The target was a bacterial protein containing a DUF4242 domain. Its binding site combined a largely hydrophobic face of helices with neighbouring loops that offered glycines, exposed backbone and polar side chains.

The target's sequence was: MAKVLVMRYDKGKVPPSAVTDEFKKTLGGALGKYLEENPQVKFNGLYVNEEGTGICDWEAPDAQAVKKFIDSAGGSYDEIIAVDKLL

The starting design, a 91-residue minibinder, was: MSIEELLREILEKETSEEILELVERNVTSEEEARRLGEAIYREYVRNGYPFMGGFAYKLMERLTSLEDMRAGLAIFAGQLADARERRRRAN

Computed backbone of the complex, before any changes:
């Protein structure tokens, strides 16, 4: 398992006006069900700023596993990178 | 123009700004917004993305102002366009 980050600075941005408590609840519930069917990936969180720039935190065998999952779902992203947690 | 024609034009845009402008110009009522949301849902499913389609539809059902509906429509239409383009390039 590797740490994989999904970078969201252009096409993958999360618009700030769409980030409501109802959006968070809907995303978490729907994503949770979908992830139960896809145990090869684990979602750890989505972090966004006021501009909609964001990073998704995943655990997966590699970046390709996350890319395949997101592509199969029809989601968006700008870059997907495997990283080491150094600290 | 028809909702189907509007969606086709939206899907040909390259930037989020272009999509939002098109949605703002052409979606002027809650009824039009919901019709476009249904069209986006159907197009997601047609392209093999039932999860994103269902998610988008459920989220847009919860939005109550026209401004919020337009923002949601632009987001999901843009994501649909991006997913279609990625699949097209993969083939």
């Amino acid at each position: 398992m590797a740490k994989v980050l999904v970078m969201r600075y252009d096409k993958g941005k999360v618009p700030p006006s769409a980030v409501t408590d109802e959006f968070k609840k809907t995303l978490g519930g729907a994503l949770g069900k979908y992830l139960e069917e896809n145990p090869q990936v684990k979602f750890n969180g989505l972090y966004v700023n006021e501009e909609g720039t964001g990073i998704c935190d995943w655990e997966a065998p590699d970046a390709q596993a996350v890319k395949k999952f997101i592509d199969s779902a029809g989601g968006s992203y700008d870059e997907i990178i495997a990283v080491d947690k150094l600290l | 123009m028809s909702i189907e024609e509007l969606l086709r034009e939206i899907l040909e845009k390259e930037t989020s700004e272009e999509i939002l402008e098109l949605v703002e110009r052409n979606v002027t009522s809650e009824e039009e917004a919901r019709r476009l949301g249904e069209a986006i849902y159907r197009e997601y499913v047609r392209n093999g993305y039932p999860f994103m389609g269902g998610f988008a539809y459920k989220l847009m059902e919860r939005l109550t102002s026209l401004e919020d509906m337009r923002a949601g429509l632009a987001i999901f239409a843009g994501q649909l366009a991006d997913a279609r383009e990625r699949r097209r390039r993969a083939n």

Every structure here was predicted, and every binding outcome was computed from the modelled interface rather than measured.

At the outset, the binder's fourth helix laid Phe51, Phe55 and Leu59 along the target helix bearing Phe23, Leu27 and Leu31. Its fifth helix met the target's loops around Lys11 and Ser76.

The first round put leucine in place of Ile10 and tryptophan in place of Arg62, and computed binding went up. Position 10, in the first helix, had no lasting target contact either way. Position 62 traded a salt bridge with target Glu22 for packing against that residue. Either mutation could have been responsible, and both entered the current lead.

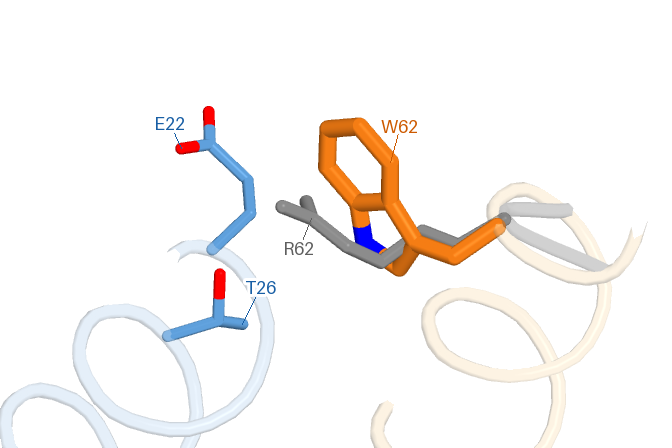
Tryptophan in place of Arg62 is overlaid near target Glu22 and Thr26, with the old side chain gray, the new one orange and target residues blue. Each close-up shows one of several predicted models, with close polar atoms joined by dashes; the text follows the consensus of the predictions, so the two can differ.

With phenylalanine in place of Tyr44 and leucine in place of Tyr49, computed binding went down sharply. Tyr44 had only grazed target Gly74, while Tyr49, in a loop, had rested on target Ala73 and Gly74. A flat ring may have covered those small residues better than branched leucine, but the variant could not be placed reliably.

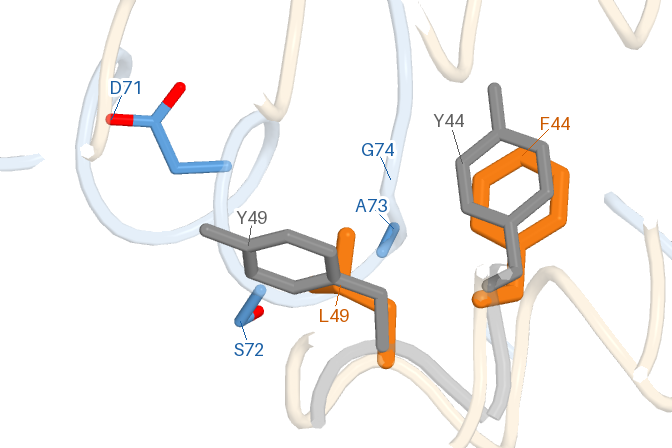
Leucine in place of Tyr49 and phenylalanine in place of Tyr44 appear by target Ala73 and Gly74.

Round three combined threonine in place of Ser16, isoleucine in place of Leu63, methionine in place of Gln79 and glutamate in place of Asp82. Computed binding went far down, leaving the pose uncertain. Ser16 had hydrogen-bonded to target Asp10, and Leu63 had touched target Ala18. Gln79 and Asp82 had held target Lys11 by a backbone hydrogen bond and a salt bridge, respectively. Disturbing this polar network was a plausible cause.

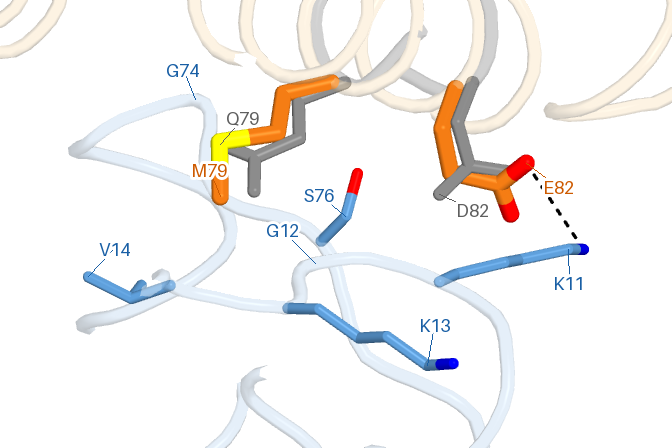
Methionine in place of Gln79 and glutamate in place of Asp82 appear with target Lys11 and Ser76.

Next, phenylalanine in place of Pro50 sent computed binding down. The proline, at the start of the fourth helix, had made no steady target contact, and the variant's pose was unclear, so contacts offered no explanation.

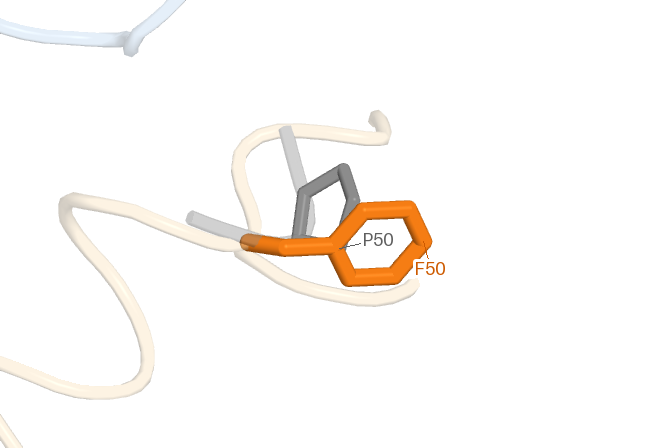
Phenylalanine in place of Pro50 is shown with no target residue nearby.

Tyrosine in place of Phe51 drove computed binding steeply down. Phe51 had packed against target Ala30 and Leu31. Adding just a hydroxyl left no dependable pose, suggesting that this greasy patch poorly accommodated a polar group.

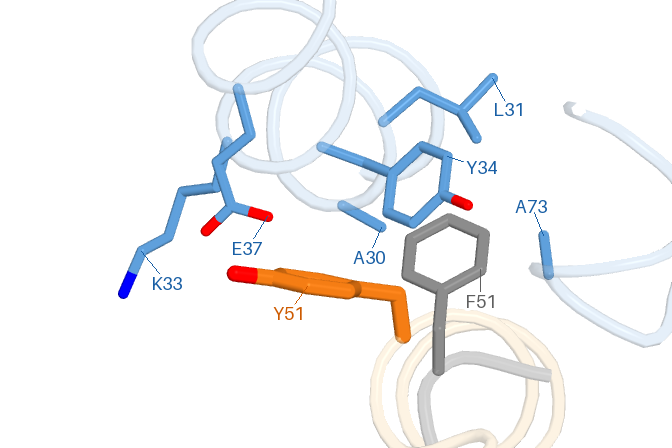
Tyrosine in place of Phe51 is drawn with target Ala30, Leu31 and Tyr34.

Round six paired alanine in place of Phe51 with phenylalanine in place of Arg86, and computed binding went a long way down. Alanine removed the ring that had met target Ala30 and Leu31. Arg86, in the fifth helix, had formed a salt bridge with the target's Asp71, hydrogen-bonded to its Gly75 backbone and leaned on its Tyr77. Either loss might explain why no trustworthy complex emerged.

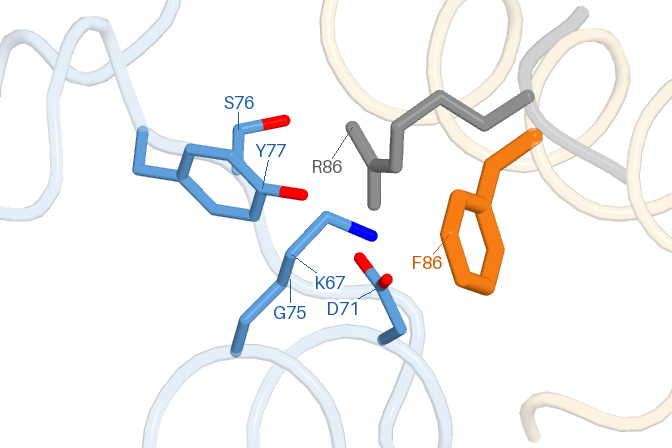
Phenylalanine in place of Arg86 is laid onto the earlier pose near target Asp71, Gly75 and Tyr77.

Asparagine in place of Gln79, with glutamate in place of Arg86, took computed binding down heavily. The shorter amide may have fallen short of the target's Lys11 backbone and Ser76, while glutamate could have repelled target Asp71. Without a reliable pose, both remained inferences.

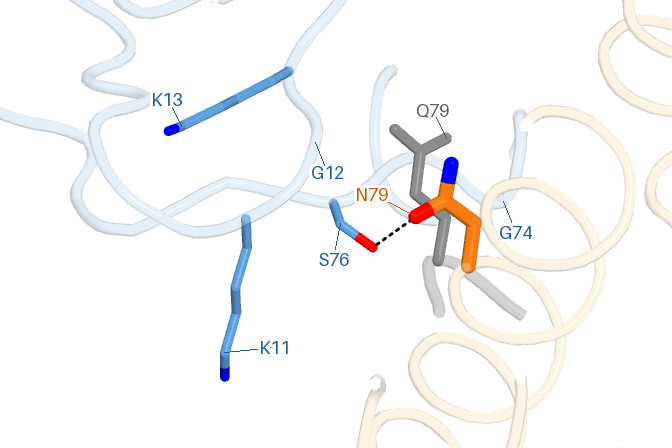
Asparagine in place of Gln79 appears near target Lys11 and Ser76.

Then came glutamate in place of Met52 and glutamine in place of Asp82. Computed binding went sharply down, and the docking became uncertain. Met52 had covered target Gly74 and Gly75, where burying a charge would probably be costly, and neutral glutamine could not keep the salt bridge to target Lys11.

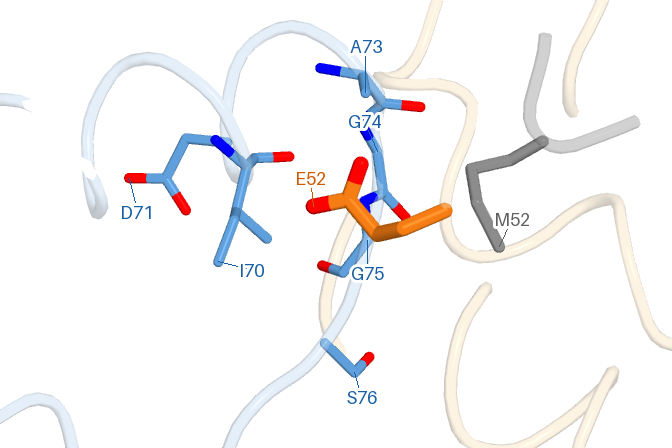
Glutamate in place of Met52 is laid onto the earlier pose by target Gly74 and Gly75.

Round nine brought glutamate in place of Arg8, arginine in place of Glu17, arginine in place of Trp62 and alanine in place of Gly72. Computed binding went up. Only position 62 steadily touched the target, exchanging packing on its Glu22 for a hydrogen bond to its Thr26. The pose shifted too: Phe51 gained target Ala73, Phe55 gained target Thr26, Leu59 moved from target Ala18 to Glu22, and Met52 lost target Gly75. No single mutation could be credited, and all four joined the current lead.

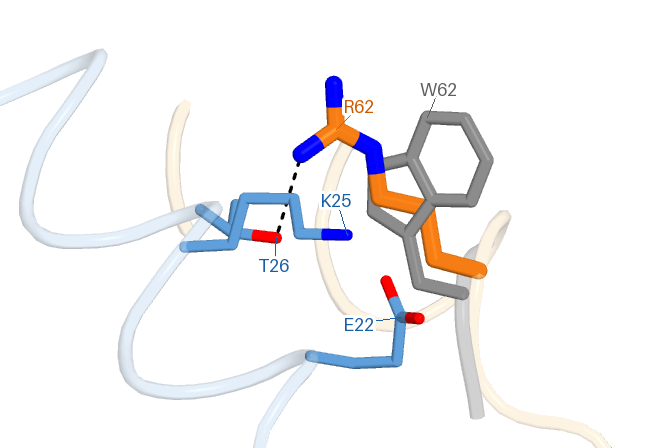
Arginine in place of Trp62 is overlaid near target Glu22, Lys25 and Thr26.

With phenylalanine in place of Leu63 and tyrosine in place of Arg86, computed binding went far down. Leu63, in a loop, had brushed target Thr20 and Glu22, while Arg86 had lain against target Tyr77 and bonded to its backbone. No firm pose resulted, perhaps through crowding at 63 or loss of that hydrogen bond.

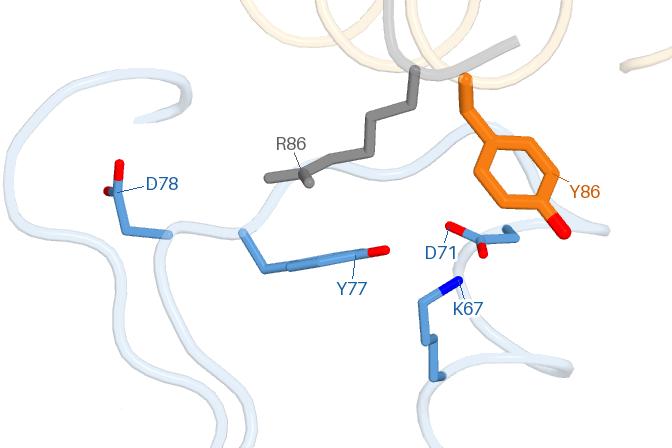
Tyrosine in place of Arg86 is laid onto the earlier pose near target Asp71 and Tyr77.

Glutamate in place of Asp82, tried alone, left computed binding about level. It kept the packing on target Lys11 and Ser76 and the bond to the target's Tyr77 backbone, but lost the Ser76 hydrogen bond and approached the like charge of target Asp78. A new hydrogen bond from the binder's Lys13 backbone to target Lys11 may have compensated. The current lead kept aspartate.

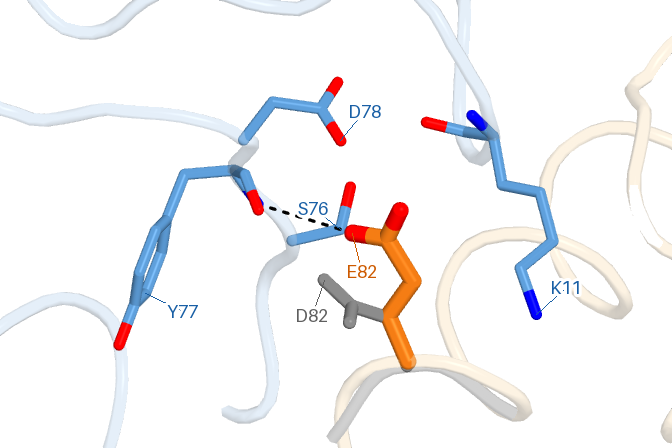
Glutamate in place of Asp82 is shown among target Lys11, Ser76, Tyr77 and Asp78.

Round twelve put isoleucine in place of Glu30 and serine in place of Thr64, and up went computed binding. Neither position, in the third helix and a loop respectively, steadily touched the target before or after, so the gain was unexplained by contacts. Both mutations were kept.

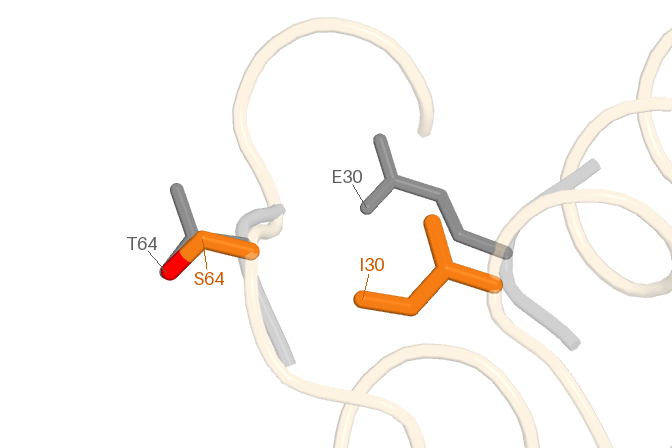
Isoleucine in place of Glu30 and serine in place of Thr64 appear with no target residue nearby.

Proline in place of Glu14, tyrosine in place of Ser16, arginine in place of Phe55 and histidine in place of Asp68 together sent computed binding steeply down, with no convincing pose. Glu14 had skimmed the target's Asp10 loop, Ser16 had hydrogen-bonded to that loop's backbone, and Asp68 had touched target Thr20. Phe55 had nestled against target Phe23, Thr26 and Leu27. A charge on that hydrophobic patch and bulk at position 16 were both reasonable suspects.

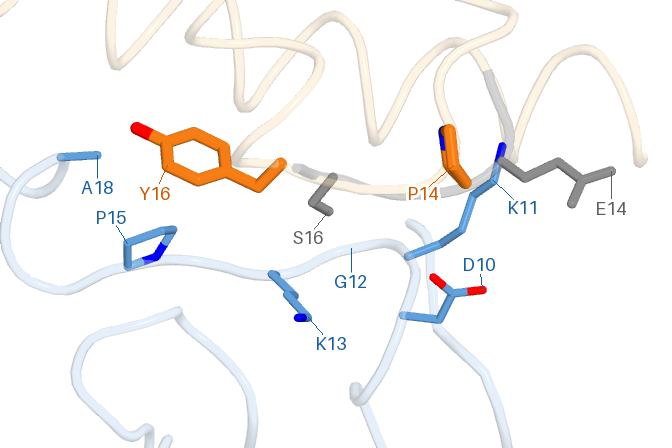
Tyrosine in place of Ser16 and proline in place of Glu14 appear by target Asp10, Lys11 and Lys13.

Round fourteen tried threonine in place of Ser64 and glycine in place of Ala72. Computed binding went down greatly, and the pose became doubtful. Neither position had held a steady target contact. Glycine may have loosened the fifth helix, although earlier leads had tolerated both of these residues.

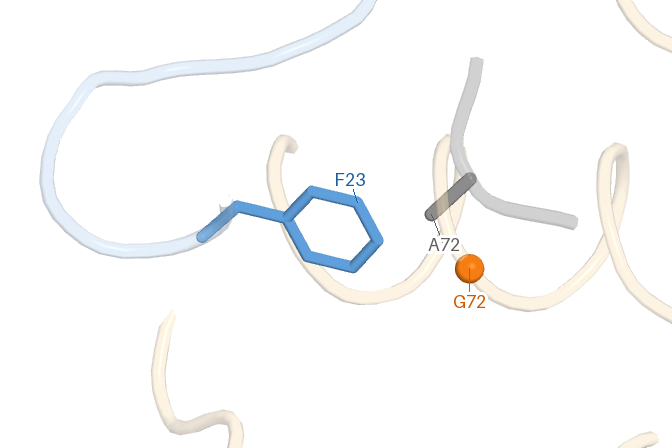
Glycine in place of Ala72 is drawn with target Phe23.

Phenylalanine in place of Pro50 was then tried on the current lead, and computed binding went up greatly. Position 50 still had no steady target contact, but Phe51 reached target Phe69 and Met52 reached target Ala73. Meanwhile Phe51 left target Tyr34, and Asp82 lost its packing and salt bridge with target Lys11. Replacing proline perhaps let the fourth helix settle differently. The mutation was kept, and its opposite result in round four suggested that it depended on the intervening changes.

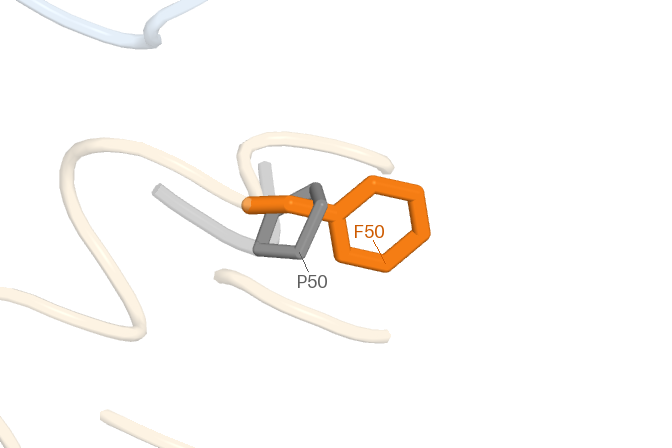
Phenylalanine in place of Pro50 appears with no target residue close enough to draw.

With arginine in place of Phe51 and serine in place of Asp82, computed binding went sharply down and no secure pose remained. Phe51 had sat among target Ala30, Leu31, Phe69 and Ala73, probably a poor home for a charge. Serine may also have been too short to reach target Ser76 and the Tyr77 backbone.

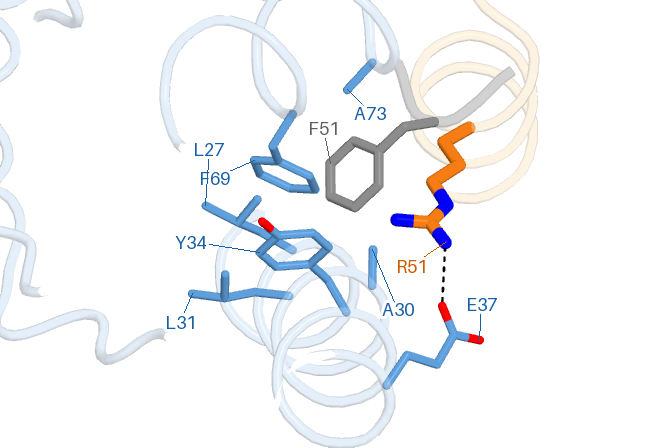
Arginine in place of Phe51 is shown among target Ala30, Leu31, Phe69 and Ala73.

Lysine in place of Gln79 brought computed binding far down. Glutamine had fitted against target Gly12 and Ser76, hydrogen-bonding to the glycine's backbone. Lysine gave no reliable pose, suggesting that this spot between loops preferred a neutral amide to a longer, charged chain.

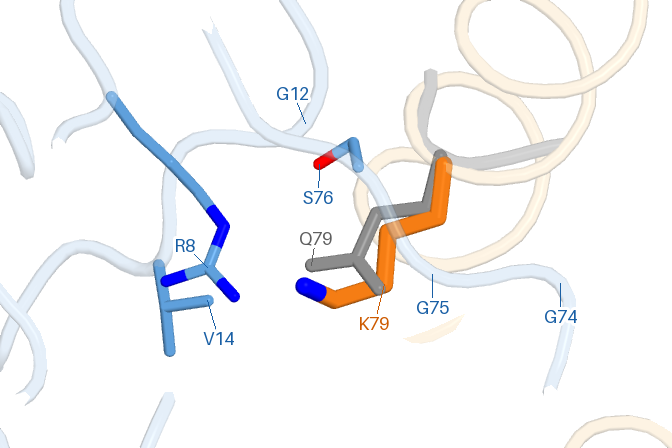
Lysine in place of Gln79 is laid onto the earlier pose near target Arg8, Gly12 and Ser76.

The best design came from round fifteen, with computed binding far above the start: MSIEELLEELLEKETSREILELVERNVTSIEEARRLGEAIYREYVRNGYFFMGGFAYKLMERLSSLEDMRAALAIFAGQLADARERRRRAN

It carried the new residues Glu8, Leu10, Arg17, Ile30, Phe50, Ser64 and Ala72, none of which steadily touched the target.

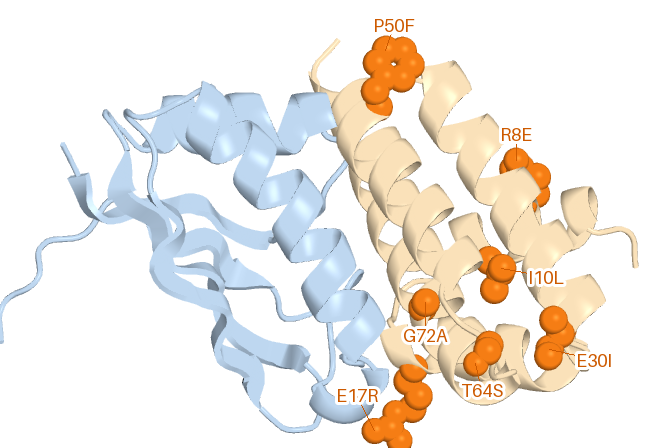
The whole complex shows the target pale blue, the binder pale orange and the side chains changed from the start as orange spheres.

What the predictions favored was a hydrophobic centre: Phe51, Phe55 and Leu59 against the target's helices, with Tyr49 and Met52 over target Ala73 and Gly74. Around it they favored polar groups that could reach the target's loop backbone, with small Ser16 at target Asp10, Gly12 and Lys13, the Gln79 amide at target Gly12, and an acid at 82 and Arg86 at target Tyr77. Arg62 added a hydrogen bond to target Thr26.

The clearest things to avoid were a hydroxyl on the ring at 51 and lysine at 79. Charges at 51, 52 or 55 and replacements of Arg86 also lowered predicted binding, though only alongside other mutations. Beyond that, the predictions favored preserving the contacting side chains while tuning the positions that supported them.